Minibinder replacements against a PepSY domain-containing protein

The target was a PepSY domain-containing protein from Candidatus Woesearchaeota archaeon.

Target sequence: MQEKEDSTDAFDCYDRITKSPEFAGKKDKIDYLAHFFVMLDSKFQKLSNWQIGFYNKKEDLVIVFELTQDSSIKMTESKPLKLKEQHIVEELSLNEVKINFETALENLKKIMNEKYPGNFPMKTMVLLQEKEKIPIWNLTVVTNTYNTLNVKLDAKTGKVIDHSLSSLLSWGTK

Starting binder sequence: MDDEEKKKFAARIIRPLMLRSDLEFLSKAMVSNMMKLFKEDLPDLFEAFDEFLDDDDDDDDDDDDDDDDDDDDD

The predicted pose of the binder on its target:
Amino acid sequence: MQEKEDSTDAFDCYDRITKSPEFAGKKDKIDYLAHFFVMLDSKFQKLSNWQIGFYNKKEDLVIVFELTQDSSIKMTESKPLKLKEQHIVEELSLNEVKINFETALENLKKIMNEKYPGNFPMKTMVLLQEKEKIPIWNLTVVTNTYNTLNVKLDAKTGKVIDHSLSSLLSWGTK
Amino acid sequence: MDDEEKKKFAARIIRPLMLRSDLEFLSKAMVSNMMKLFKEDLPDLFEAFDEFLDDDDDDDDDDDDDDDDDDDDD
Repeated sequence: MQEKEDSTDAFDCYDRITKSPEFAGKKDKIDYLAHFFVMLDSKFQKLSNWQIGFYNKKEDLVIVFELTQDSSIKMTESKPLKLKEQHIVEELSLNEVKINFETALENLKKIMNEKYPGNFPMKTMVLLQEKEKIPIWNLTVVTNTYNTLNVKLDAKTGKVIDHSLSSLLSWGTK
Repeated sequence: MDDEEKKKFAARIIRPLMLRSDLEFLSKAMVSNMMKLFKEDLPDLFEAFDEFLDDDDDDDDDDDDDDDDDDDDD
């Protein structure tokens, strides 16, 4: 019985990326860490590698690194797609993140079971980013009935900031 | 994924998710990853959107105004 110990932890990916030649080659254009992102399947298993984004303030560019299964590093640069054009991408204070990915998932599952029974996940988006100087696990589950369940957790304390369920098919105002 | 499907994905999935999940920004890599991973669900999802939108206002928002692709020519 083999298990899947190759599931690369988000912070191990960060460490390997920041020590890589690819990162060193971009270091002069990187101002700070912006986010971690991963997609999950219906059983909350990773469907993608961790994507780790760094921000260039002068150019308003996000430089995303991804450590692939063959240990290579992919890098892409692009302008961010913003809700508000004037938004400044905040630095993610990684040293203040005390709640890891596995704990964030456990909290998500608890909220789903207690508050939203009968909602079956299809895909889940997991985002760790800074908002208003708070590191937040922003977790969005798209269900098989095309609802979106969003849970925001304070990544420092694990406290639930908010949660909501809405229809992806119905966009009404908020 | 062709360009029409990309536009539908951006309008019907990305934008609503950003608004409802209070995502301040997404990178192109995130969007590309989402498109790839939702690809097998897209036919059913787009069919559900089409059925839902038949009863609503015009879903054409004209934000694709700058695309003078190969269709200019008629």

All structures and outcomes were computed rather than measured, with each change in binding reflecting how favorable a variant's modelled interface looked.

Predicted affinity following the first replacement, L17F, turned out unchanged from the parent sequence, the best design so far. In the binder's first helix, Leu17 had rested against target Met125, Thr148 and Leu168. The phenylalanine kept Met125 and Thr148 but exchanged Leu168 for Thr140 and Trp171, apparently trading one set of nonpolar contacts for an equivalent one. Leu17 was retained.

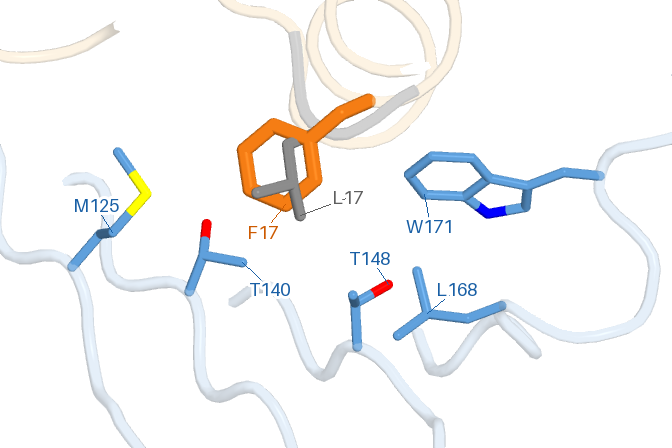
L17F near target Met125, Thr148, Leu168 and Trp171, with the old side chain in gray, the new one in orange and target residues in blue. These views use one predicted model apiece and draw its polar contacts as dashes; the description keeps to bonds found in a majority of the models.

The next trial looked at F49H, which was predicted to reduce binding. Phe49, in the binder's second helix, had lain against Leu169 in a short helix near the target's C-terminus. A smaller, more polar ring may be a poor partner for leucine, but the variant could not be placed reliably, so its contacts were unknown. Phe49 stayed.

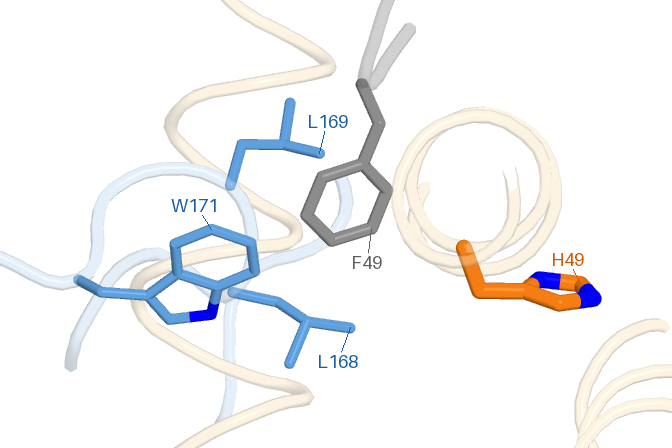
F49H laid onto the parent's pose, with target Leu168, Leu169 and Trp171.

For P16E, binding was expected to be on par with the parent sequence. Pro16, in the binder's first helix, had touched target Trp171, whereas the glutamate found no lasting partner. That contact seemed dispensable at this stage, or was offset by a new backbone hydrogen bond between binder Arg20 and target Asn150. The proline was kept.

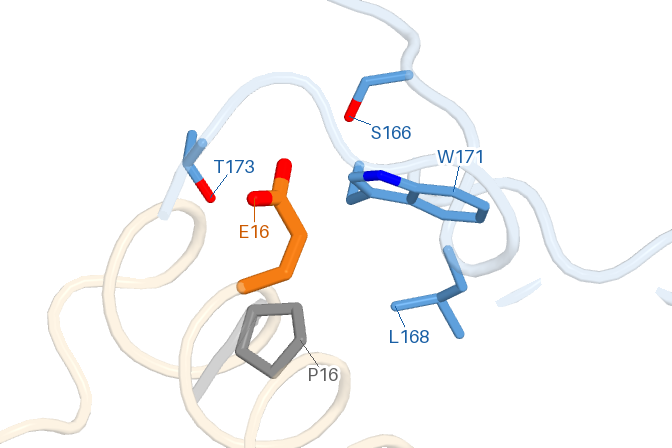
P16E with target Ser166, Leu168, Trp171 and Thr173.

The replacement E24D brought no change in predicted binding. In the loop after the binder's first helix, Glu24 had hydrogen-bonded to target His87 and leaned on Lys131. The shorter aspartate gave up that hydrogen bond but formed a salt bridge with Lys131. Both made a backbone-to-backbone hydrogen bond with target Leu83, which probably explained why either acid served. Glu24 remained.

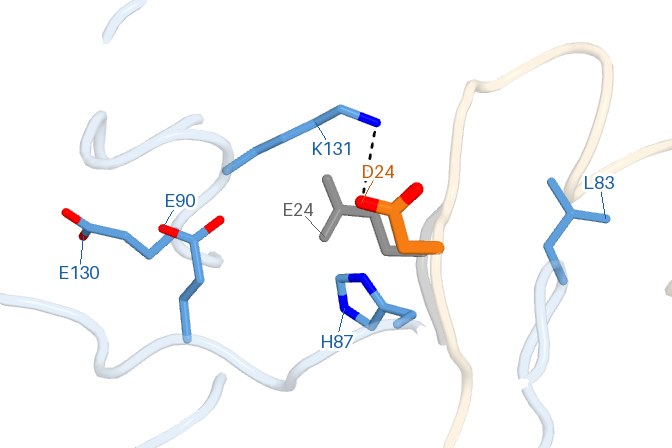
E24D with target Leu83, His87 and Lys131.

Modelled affinity following L17P came out lower. The variant had no dependable pose to show what became of the leucine's contacts with target Met125, Thr148 and Leu168. Proline lacks a backbone amide hydrogen, and a second one directly after binder Pro16 may have distorted the helix, a problem phenylalanine would not have caused. The replacement was dropped.

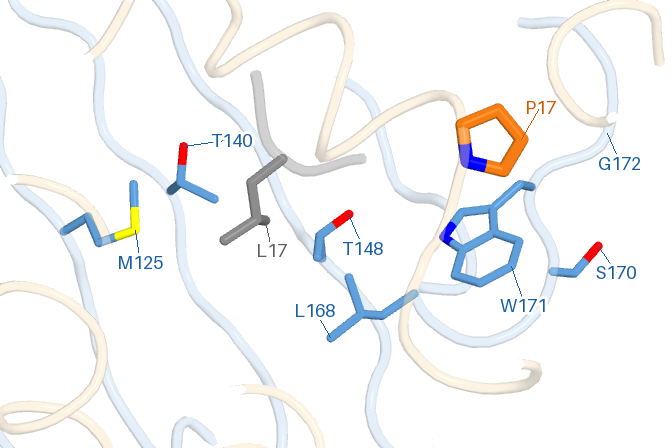
L17P laid onto the parent's pose, with target Met125, Thr148 and Leu168.

A trial of R20L predicted greatly enhanced binding. Arg20, late in the binder's first helix, had packed only against target Trp171. The leucine kept that contact and also reached target Thr148, Ser166 and Leu168, while binder Leu19 gained Trp171 and binder Phe49 gained Gly172. A compact hydrocarbon probably suited this largely nonpolar spot between the target's strands and short helix much better than a long, charged side chain. This variant became the parent sequence.

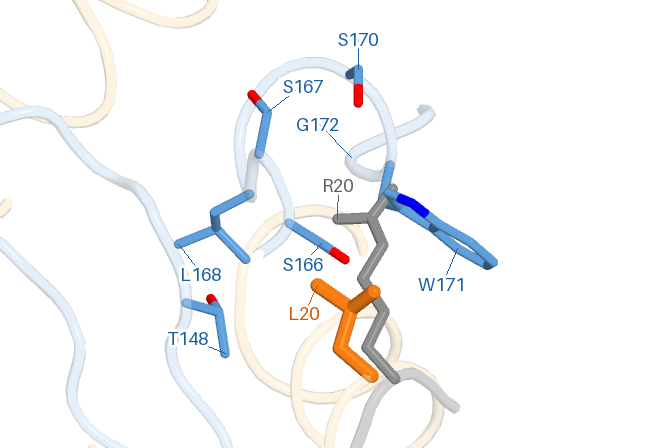
R20L with target Thr148, Ser166, Leu168 and Trp171.

For F38L, the expectation was much weaker binding than the parent's. Phe38, in the binder's second helix, had covered Met39, Met122 and Lys123 on the target's strands. Leucine held Lys123 and picked up Val142 but lost both methionines, and binder Met34 also parted from Met39. Methionine packs well against aromatic rings, and the smaller side chain probably could not span this patch. Phe38 was kept.

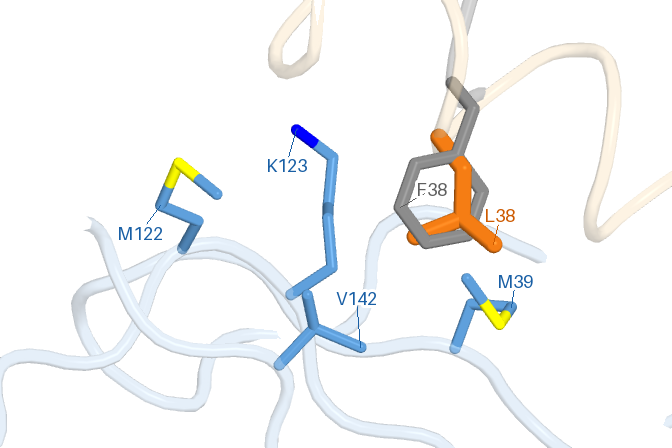
F38L with target Met39, Met122, Lys123 and Val142.

With D22N, the computed outcome was a decline in binding. Asp22, in the binder's loop, had lain against target Lys152, and the asparagine hydrogen-bonded to target Lys131 instead. The replacement removed a negative charge near these lysines, but the contacts alone did not establish why it fared worse. It was not carried forward.

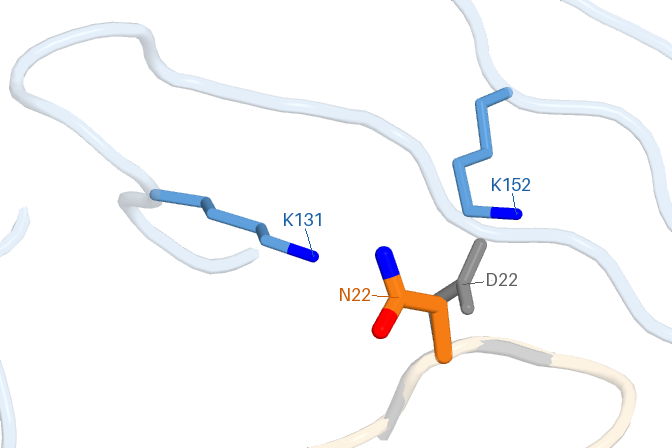
D22N with target Lys131 and Lys152.

Predicted affinity following F49W turned out far lower. Binder Phe49 now sat against target Leu168, Leu169 and Gly172. Tryptophan kept the last two but traded Leu168 for Thr173, suggesting that the larger ring sat differently along the short helix. Since histidine had also done poorly, the site seemed to prefer the size and wholly nonpolar ring of phenylalanine, which stayed.

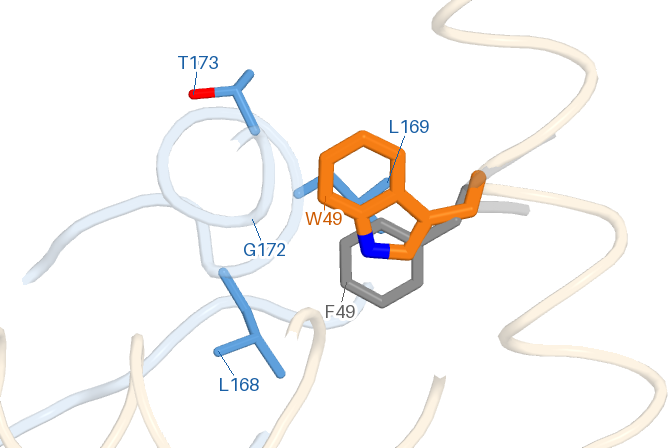
F49W with target Leu168, Leu169, Gly172 and Thr173.

Next came L37F, predicted to enhance binding. Leu37, in the binder's second helix, had touched target Met39 and Leu47 and made a backbone hydrogen bond to Lys123. Phenylalanine preserved all of this and extended to target Ser48, although binder Asn33 lost its hydrogen bond to that serine. The broader ring probably covered the nonpolar surface more fully. The new parent sequence carried R20L/L37F.

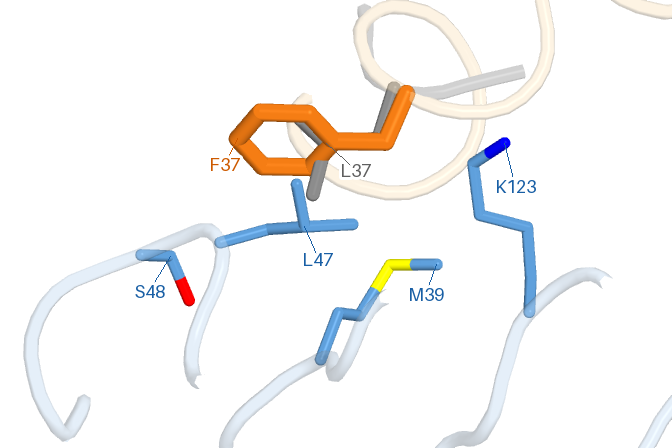
L37F with target Met39, Leu47, Ser48 and Lys123.

The L53H variant was expected to bind more strongly than its parent. Leu53, farther along the binder's second helix, had touched target Thr173. Histidine instead hydrogen-bonded to the backbone of target Leu169 and lay against Lys174, and binder Ala11 gained a backbone-to-backbone hydrogen bond with Thr173. A polar ring able to satisfy exposed backbone plausibly helped secure the target's C-terminal end. The parent sequence now carried R20L/L37F/L53H.

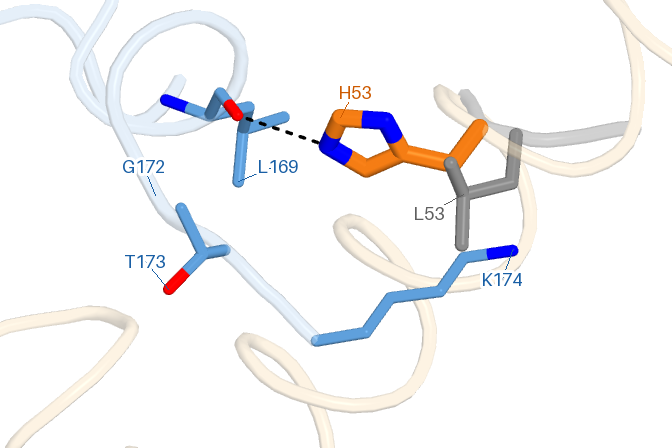
L53H with target Leu169, Gly172, Thr173 and Lys174.

The replacement M18Q led to a large decline in predicted binding. Met18, in the binder's first helix, had nestled against Leu81 and Leu83 in a target loop. Glutamine stayed on Leu83 and hydrogen-bonded to its backbone, but lost Leu81. The binder also shifted, separating its Ala11 from target Thr173 and its Pro16 from Leu168 and Gly172. The new hydrogen bond seemed a poor substitute for a hydrophobic anchor, and Met18 was retained.

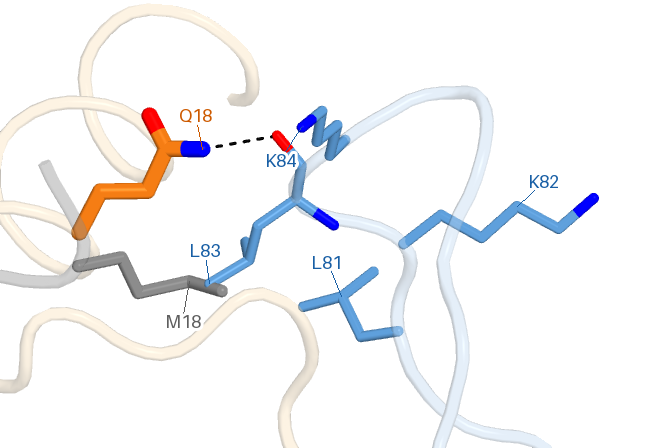
M18Q with target Leu81, Lys82, Leu83 and Lys84.

Computed affinity following P16R was much lower. By now binder Pro16 fitted against target Leu168, Trp171 and Gly172. Arginine lost Gly172 and hydrogen-bonded to the backbone of Ser167, while binder Leu19 and Leu20 came away from Trp171 and the Ala11 bond to target Thr173 disappeared. Glutamate had been tolerated in the starting design, so the cost probably came from arginine disturbing the packing that had developed since then. Pro16 stayed.

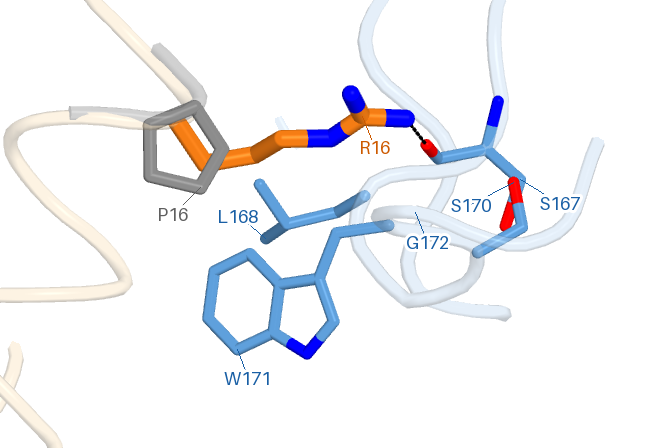
P16R with target Ser167, Leu168, Trp171 and Gly172.

The following trial, D22G, was predicted to make no real difference to binding. Binder Asp22 formed a salt bridge with target Lys152 in this parent, whereas glycine only grazed Gln129, Lys131, Asn138 and Lys152. The charge therefore appeared nonessential, and its removal alone was unlikely to explain the earlier asparagine result. Glycine's flexibility may have compensated in this loop. Asp22 was kept.

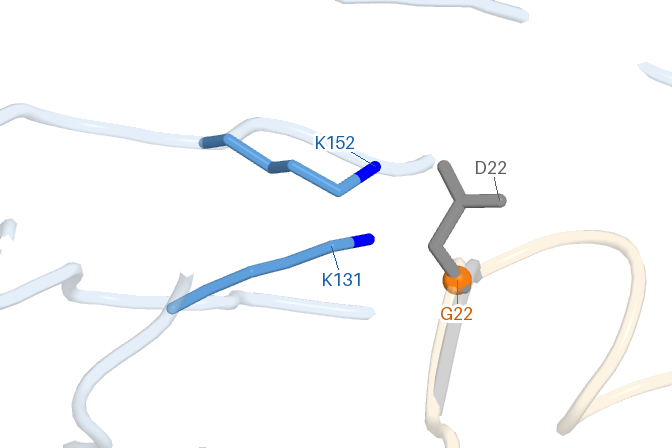
D22G with target Lys131 and Lys152.

For L17I, expected binding matched that of the parent sequence. Binder Leu17 had reached target Met125, Val142, Thr148 and Leu168. Isoleucine kept only Met125, which binder Phe38 now also touched. Taken with the phenylalanine and proline trials, this suggested that the position needed a helix-compatible hydrophobic residue more than an exact shape. The parent was unchanged.

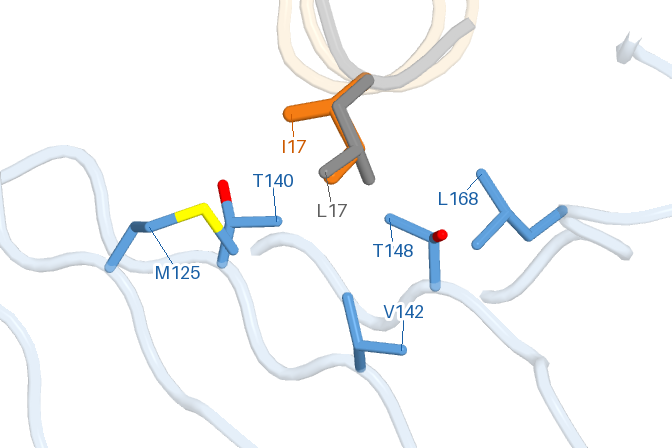
L17I with target Met125, Val142, Thr148 and Leu168.

With D69Y, the modelled outcome was no change in binding. Position 69 lay in the third helix, within the binder's acidic tail, and neither aspartate nor tyrosine made a persistent contact with the target. The aromatic ring presumably had nothing to engage, and it was not adopted.

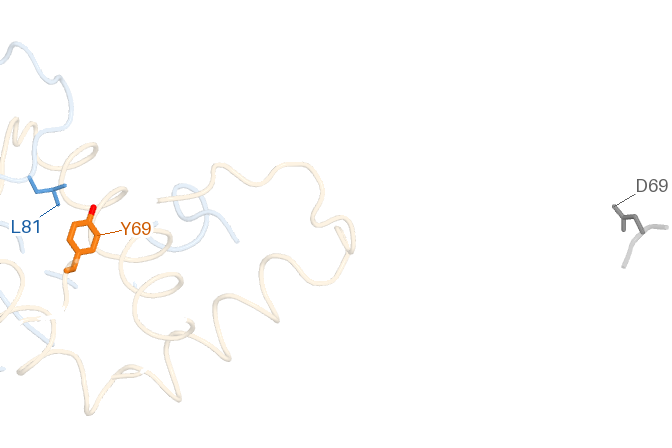
D69Y with target Leu81, the old binder laid onto the new pose.

Predicted affinity following F52L turned out about the same. Phe52, in the binder's second helix, had touched target Leu169 and Ser170, and leucine kept just Leu169. Nearby, binder Leu45 gained a contact with Leu169 as binder Ala48 lost one. That target leucine remained covered, which may be why the ring was dispensable. Phe52 was retained.

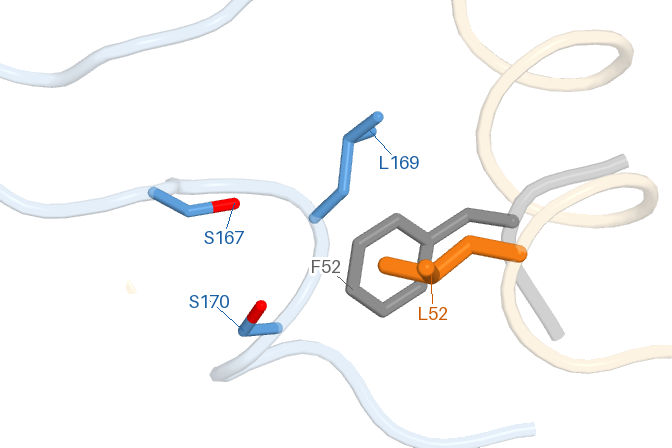
F52L with target Ser167, Leu169 and Ser170.

The best design overall carried R20L/L37F/L53H. It had a confidently modelled interface and was predicted to bind far better than the starting design.

Final binder sequence: MDDEEKKKFAARIIRPLMLLSDLEFLSKAMVSNMMKFFKEDLPDLFEAFDEFHDDDDDDDDDDDDDDDDDDDDD

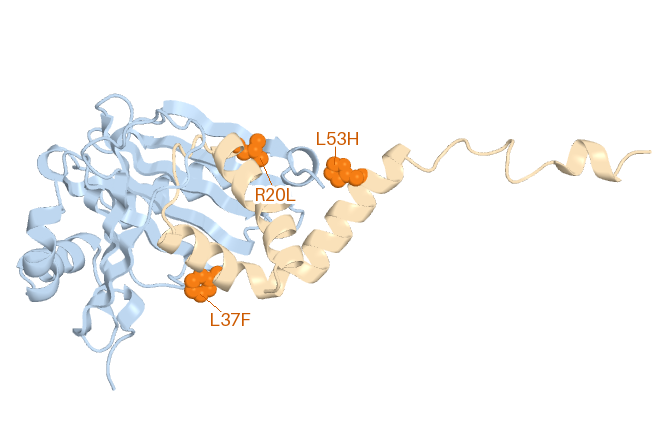
The final complex, with the target in pale blue, the binder in pale orange and the side chains that differ from the start as orange spheres.

The predictions favored nonpolar coverage of the target's strands and short C-terminal helix. In the binder's first helix, that meant leucine at position 20 against target Thr148, Leu168 and Trp171, methionine at 18 against Leu81 and Leu83, and leucine, isoleucine or phenylalanine at 17 against Met125. In the second helix, they favored phenylalanine at 37 and 38 around target Met39 and at 49 against Leu169, with histidine at 53 hydrogen-bonding to the Leu169 backbone. The binder's loop made backbone bonds to target Leu81 and Leu83 and accepted either acid at 24 or glycine at 22. Position 52 tolerated leucine, and tyrosine at 69 made no difference.

The predictions disfavored arginine at binder positions 16 and 20, proline at 17, glutamine at 18, asparagine at 22, a shrink to leucine at 38, and histidine or tryptophan at 49. A new hydrogen bond accompanied a predicted gain at the target's C-terminal end, but did not make up for lost hydrophobic packing around target Leu81 or Trp171.